Side-chain swaps in a nanobody against CSEP0027

The target is CSEP0027, a putative effector protein from the powdery mildew fungus Blumeria. The site considered here consists mostly of loops, with a few strand residues.

Target sequence: MKLFTVASTIAAFSLLNQVDANAEYRCPGNTFTAHYIHTVAAYAWRIELYTHGEYPHVAQLAPQSSEHGPARQFPLLLASQIWQGGSYHHVVISNQARTVLEVYEWRNNTWEFCRGTNI

Starting nanobody: EVQLVESGGGLVQPGRSLTLSCAASGFTSIFDSDGWYRQAPGKQRELVAAIGGVYTYYADSVKGRFTISRDNAKNSIYLQMNSLRPEDTALYYCARRVTRPGSPPLKYWGQGTQVTVSS

A model of the two together, with the target as the first chain:
């Protein structure tokens, strides 16, 4: 049973720790890896609302159903770091279950949707 | 540019209800949110409830007792406060948070309305 347990753990770890290397969010002016987007969304749900420069905060989204629950908005950086304050031009919006996971780019005084590929 | 005017505060007995109103100028975008904050004597101002499109947030201390809502036709935001407790005594502020590049989000405040809960 030890070999089976170890083999199962290794296989599950390999599958769960892999994000499709080709998964991206393509904005009109820039592209983000899905791994980075998922990392920021997880961070935004781990910390308390409004504690980092008034982020994360409640998000408005086109999906209006309460079955998705609350959503949170958090900034993204082109350098793929966790935002710590200052300027940004991108945000990720997510619910806790990640059934809502959207990326927006600030352009022409509005937020424009970024298209997910291989997600 | 954004003007917010609160009303509906007063003195009430524990267990009773109040409705706070906030008349707002202008319209929210899907990336903005409205909220109610409160500040009790000797305490920091805290977020009580927020609404952004269909998503709401409530502080743990008010969940199940307070309900935030928005009437777009009247450009008004409401806080229904039920089962009031002496601990809810505070100056209540309406605020609109405008999400745009930079940190923190731009916030517009009302003048506040006093709620006092005592026997």
């Amino acid at each position: 049973m030890k070999l089976f347990t170890v083999a199962s753990t290794i296989a599950a770890f390999s599958l769960l720790n892999q994000v499709d290397a080709n998964a991206e969010y393509r904005c009109p002016g820039n592209t983000f890896t899905a791994h980075y987007i998922h990392t920021v969304a997880a961070y935004a749900w781990r910390i308390e609302l409004y504690t980092h420069g008034e982020y994360p905060h409640v998000a408005q989204l086109a999906p209006q159903s309460s079955e998705h629950g609350p959503a949170r908005q958090f900034p993204l950086l082109l350098a793929s770091q966790i935002w710590q304050g200052g300027s940004y031009h991108h945000v990720v919006i997510s619910n806790q279950a990640r059934t809502v996971l959207e990326v927006y780019e600030w352009r022409n005084n509005t937020w424009e949707f970024c298209r997910g590929t291989n997600i | 540019e954004v003007q917010l005017v609160e009303s509906g505060g007063g003195l009430v007995q524990p267990g009773r209800s109040l409705t706070l109103s906030c008349a707002a100028s202008g319209f929210t975008s899907i990336f903005d949110s409205d909220g109610w904050y409160r500040q009790a004597p000797g305490k920091q101002r805290e977020l009580v409830a927020a609404i952004g499109g269909v998503y709401t947030y409530y502080a743990d201390s008010v969940k199940g007792r307070f309900t935030i809502s928005r009437d777009n036709a009247k450009n008004s935001i409401y806080l229904q406060m039920n089962s009031l407790r002496p601990e809810d005594t505070a100056l209540y502020y309406c605020a609109r948070r405008v999400t745009r590049p930079g940190s923190p989000p731009l916030k517009y405040w009302g003048q506040g309305t006093q709620v006092t809960v005592s026997s």

Every structure and outcome below is computed, and none comes from an assay. Numbering runs sequentially along each chain, without an antibody scheme. Each round makes one swap in the running best, initially the starting nanobody, whose binding loops are CDR1, CDR2 and CDR3.

What does G102Y, adding an aromatic ring to CDR3, do?

Prediction: It scores about level with the start, which remains the running best. Neither design can be placed reliably on the target, so there are no contacts to interpret.

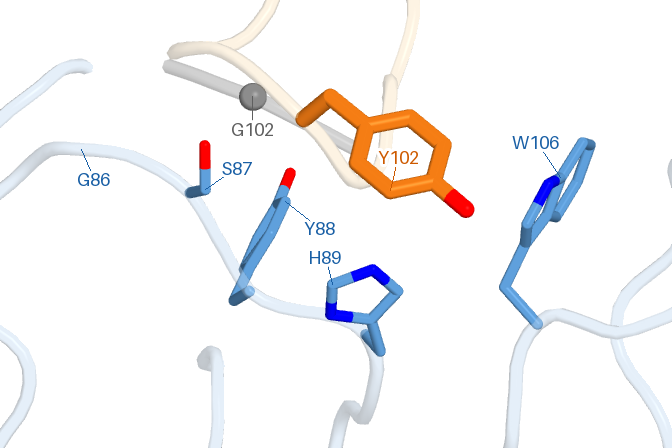
G102Y near target Y88, H89 and W106, with the old side chain gray, the new one orange and target residues blue. Throughout, dashed lines are the polar contacts of just the one model drawn; the text goes by what most predictions agree on, which may be fewer bonds.

How does D32Y, exchanging an acid for an aromatic in CDR1, fare?

Prediction: It is predicted to stabilize the complex and becomes the running best. The nanobody now adopts a credible pose, though its Y32 only grazes target Q60, too little to explain the gain.

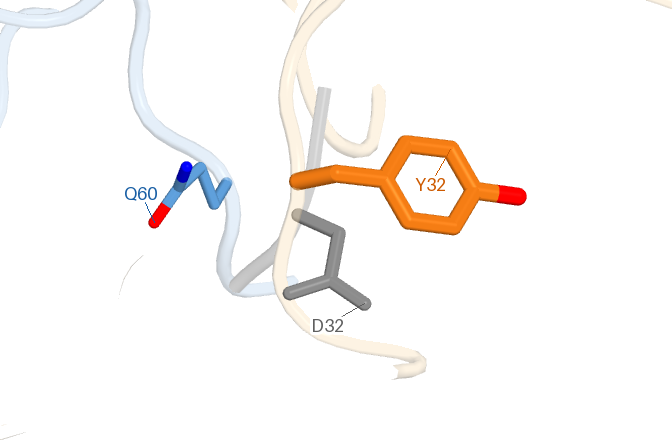
D32Y beside target Q60.

What follows when R100Q removes a positive charge from CDR3?

Prediction: The swap is predicted to be tolerated, without gain, and is not kept. Either side chain merely brushes target Y88, suggesting that the charge matters little. Binder T99 also stops packing against target Q60.

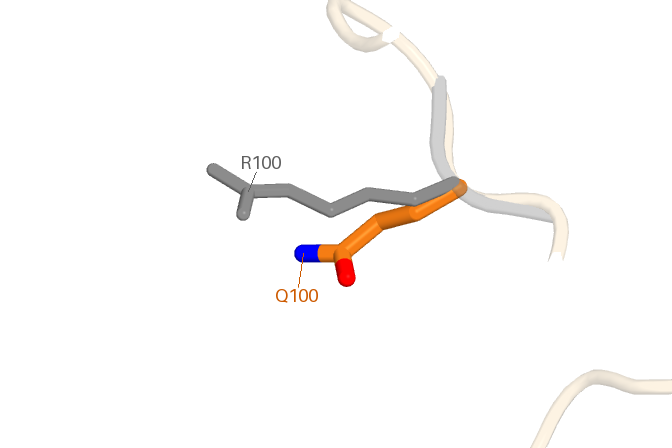
R100Q, with no target residue near enough to draw.

How does R97I, placing a branched hydrophobe in CDR3, compare?

Prediction: It scores about the same as the running best, so arginine stays. Arginine lies against target Y50 and H57 and forms a salt bridge with target E54. Isoleucine only packs against Y50 and E54, but new packing between binder A50 and target Y50 may offset the losses.

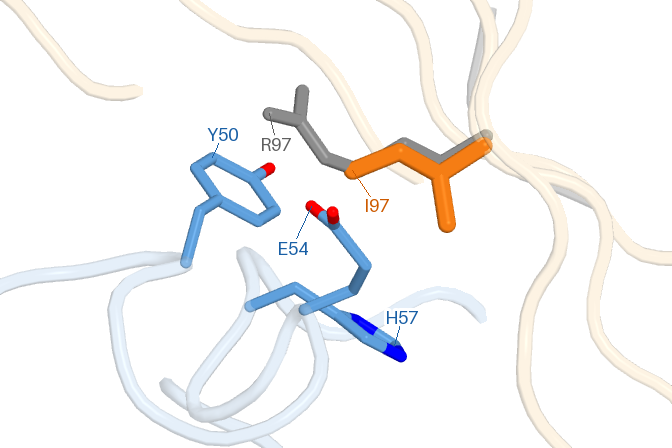
R97I with target Y50, E54 and H57.

What is the effect of K107H in CDR3?

Prediction: Binding is expected to be similar, and lysine is retained. Its packing and salt bridge with target E54 dwindle to a faint touch with histidine, and binder P105 loses its packing against target Y55. This salt bridge seems dispensable on its own.

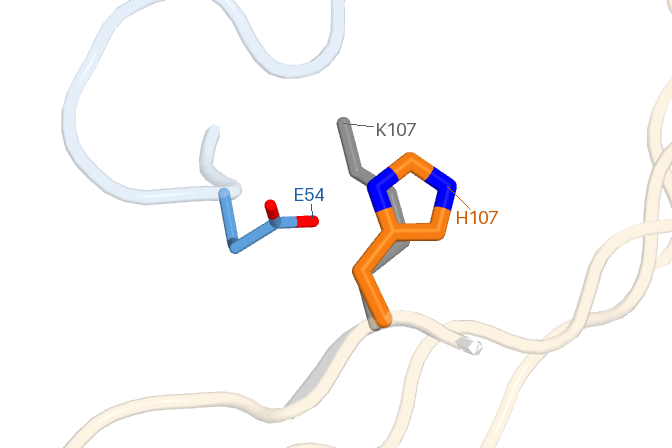
K107H beside target E54.

What happens when V54Y enlarges a CDR2 side chain?

Prediction: The swap is predicted to be neutral and is set aside. Valine hardly reaches target P63, whereas tyrosine rests against target A62 and P63. More contact need not mean a better design.

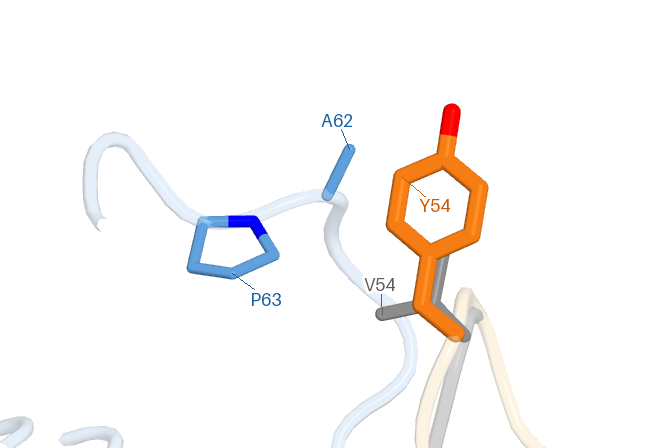
V54Y with target A62 and P63.

How does the complex respond to G53F in CDR2?

Prediction: It scores on a par with the running best, and glycine stays. Glycine makes backbone-to-backbone hydrogen bonds with target A59 and Q60. Phenylalanine keeps only the first but lies along target Q60, L61, A62 and P63, perhaps an even trade.

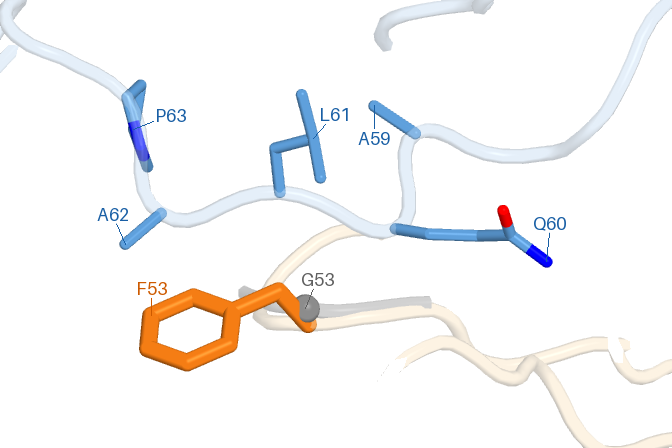
G53F alongside target A59 through P63.

What comes of Y55R, which puts a positive charge in CDR2?

Prediction: The variant is expected to be a far weaker binder and is dropped. Tyrosine nestles against target A59, P63, H68, G69, P70 and A71, while arginine leaves no dependable pose. A long, charged chain plausibly suits this largely nonpolar patch poorly.

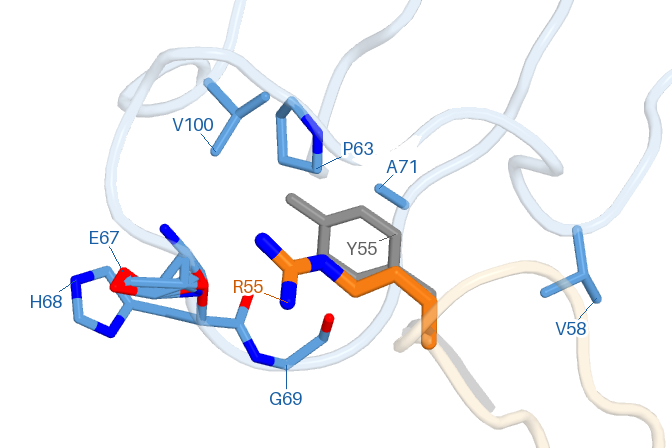
Y55R overlaid on the earlier design's pose, near target P63, H68, G69 and A71.

What does T56V, replacing a hydroxyl with a methyl in CDR2, change?

Prediction: It is predicted to be tolerated, with no advantage, so threonine remains. Both residues skim target V58 and P70, probably too lightly for polarity to matter.

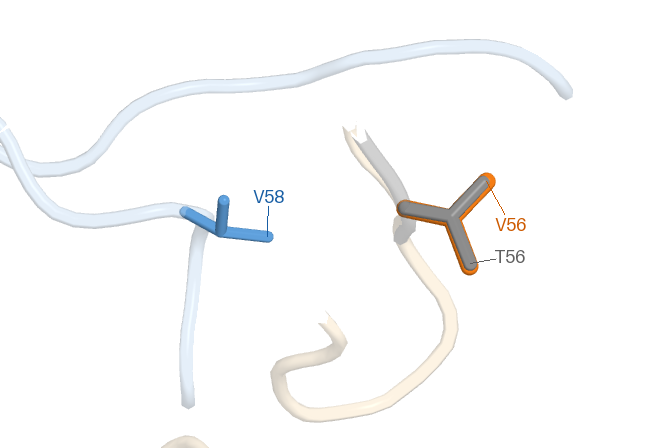
T56V beside target V58.

Where does Y55S, trading the CDR2 ring for a small polar group, rank?

Prediction: It scores above the running best and takes its place. Tyrosine's broad packing narrows to target P70 and A71, but serine adds a hydrogen bond to the A71 backbone. That bond may be worth more than the surface given up.

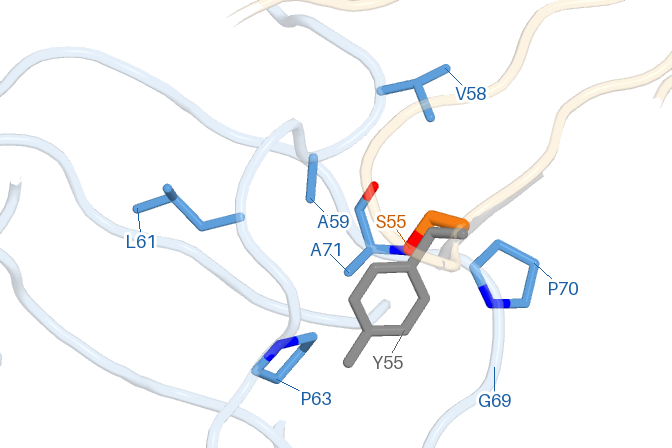
Y55S among target A59, P63, P70 and A71.

What does the longer side chain of T56M do in CDR2?

Prediction: Computed binding is about unchanged, and the swap is not adopted. Despite its reach, methionine makes the same marginal contact with target V58 and P70 as threonine.

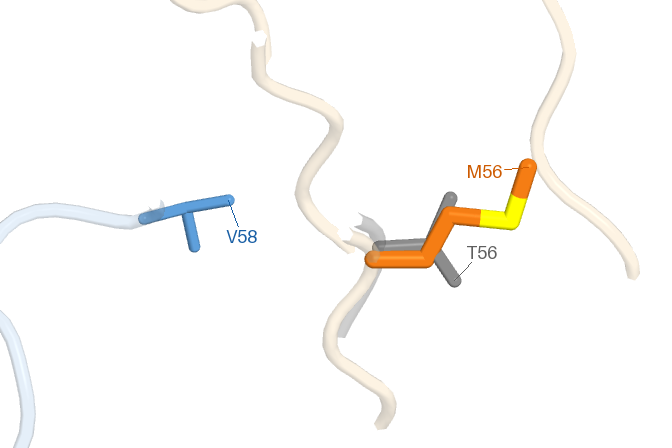
T56M next to target V58.

How does G53S, adding a small polar side chain to CDR2, turn out?

Prediction: It scores roughly even with the running best, which stands. Serine keeps the backbone bond to target A59 and loses the one to Q60, while packing against target L61 and A62 and hydrogen bonding to the A62 backbone. The changes appear to cancel.

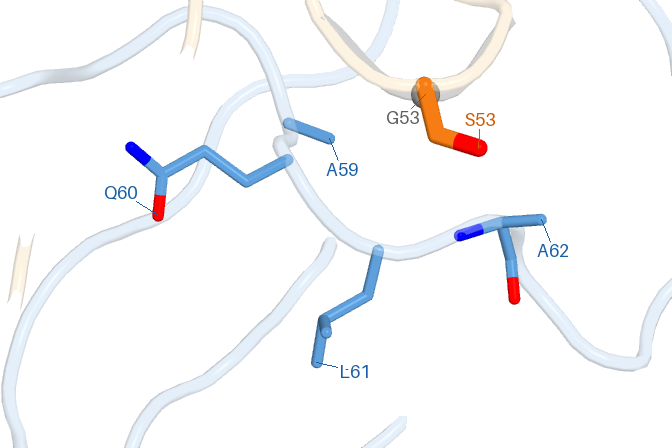
G53S with target A59, Q60, L61 and A62.

What results from V54M in CDR2?

Prediction: The variant is expected to bind about as well, and valine stays. Glancing contacts with target A62, P63 and H68 give way to firmer packing against A62, which, as with tyrosine here, brings no clear benefit.

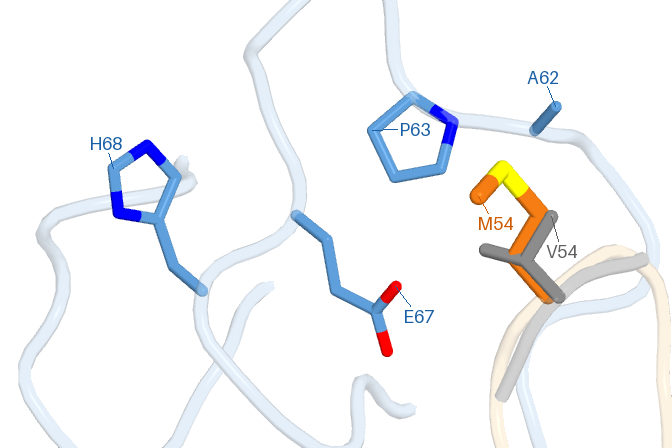
V54M near target A62, P63 and H68.

What happens with P101K in CDR3?

Prediction: It is predicted to destabilize the complex severely and is rejected. Proline sits against target H89, W106 and W111, whereas the lysine variant cannot be positioned with confidence. Proline's rigid ring probably both fits these aromatics and shapes the loop, roles a flexible, charged chain may not fill.

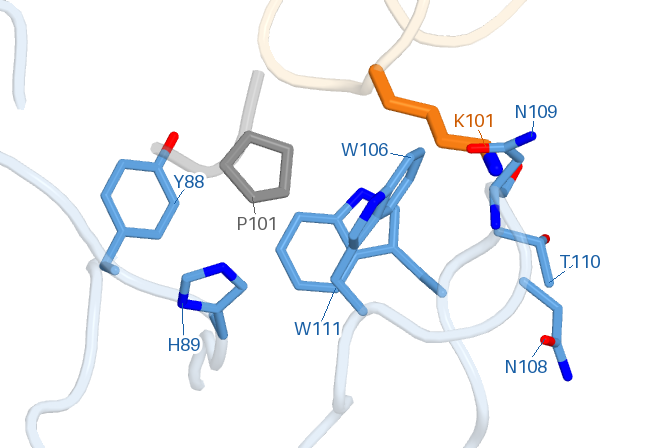
P101K overlaid on the earlier design's pose, near target H89, W106 and W111.

How does I30R, turning a CDR1 hydrophobe into a charged residue, fare?

Prediction: It is predicted to be advantageous and joins the running best. Isoleucine has no consistent target contact, while arginine just reaches target N109 and T110. A polar side chain may suit these polar neighbors, but such faint contacts leave the cause uncertain.

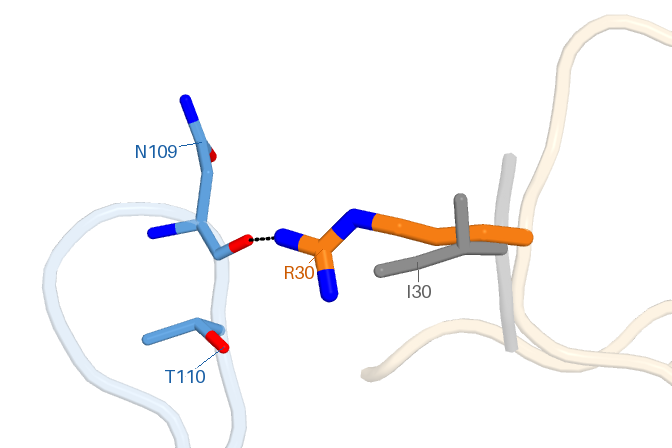
I30R with target N109 and T110.

What is the outcome of S55M in CDR2?

Prediction: It scores far below the running best, so serine stays. Methionine packs against target P63 and A71 but gives up serine's contact with target P70 and its hydrogen bond to the A71 backbone. Tyrosine holds a pose without that bond, so a long, flexible chain, as in arginine, may be part of the problem.

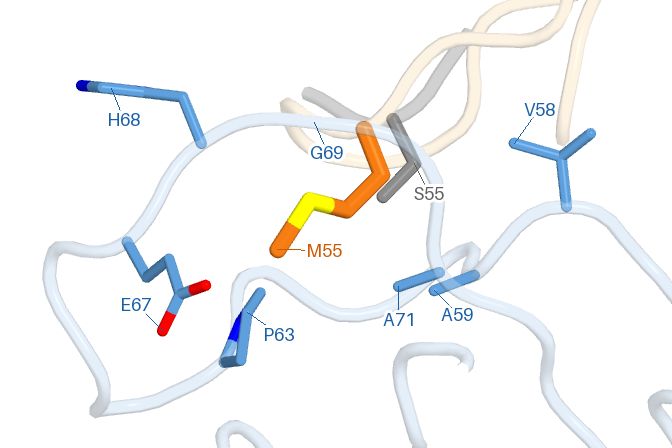
S55M near target P63, G69 and A71.

The best design overall carries D32Y, Y55S and I30R. It scores far above the start, and its interface is predicted with moderate confidence.

Final sequence: EVQLVESGGGLVQPGRSLTLSCAASGFTSRFYSDGWYRQAPGKQRELVAAIGGVSTYYADSVKGRFTISRDNAKNSIYLQMNSLRPEDTALYYCARRVTRPGSPPLKYWGQGTQVTVSS

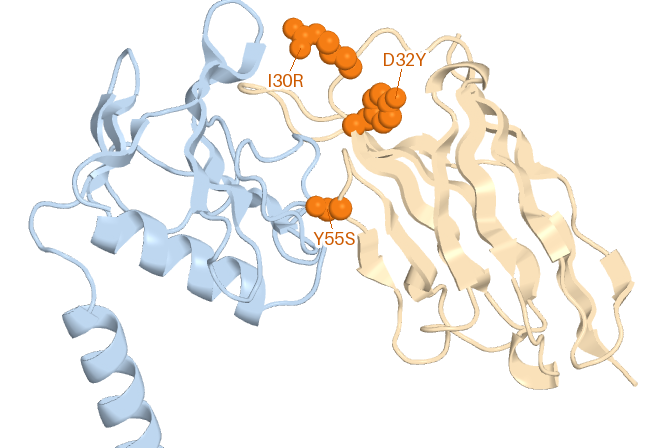
The final complex, with the target pale blue, the binder pale orange and side chains that differ from the start as orange spheres.

The predictions favor a binder that covers the target's aromatic residues with nonpolar ones. Binder F31 and P101 meet target W106 and W111, and framework L47 meets target Y50, with binder Y57 against the neighboring target L49. Polar contacts complete the interface: binder S33 and T99 hydrogen bond to target H57 and Q60 respectively, and binder G53 pairs with the target backbone. Binder R97 and K107 form salt bridges with target E54, though each tolerates the single swap tried.

The clearest modelled preferences in the binder are proline at 101 and a small hydrogen-bonding serine at 55. Tyrosine at 32 and arginine at 30 also help, for less evident reasons. Extra bulk at 53, 54 or 56 earns no clear gain, and the predictions argue against lysine at 101 and long, flexible side chains at 55.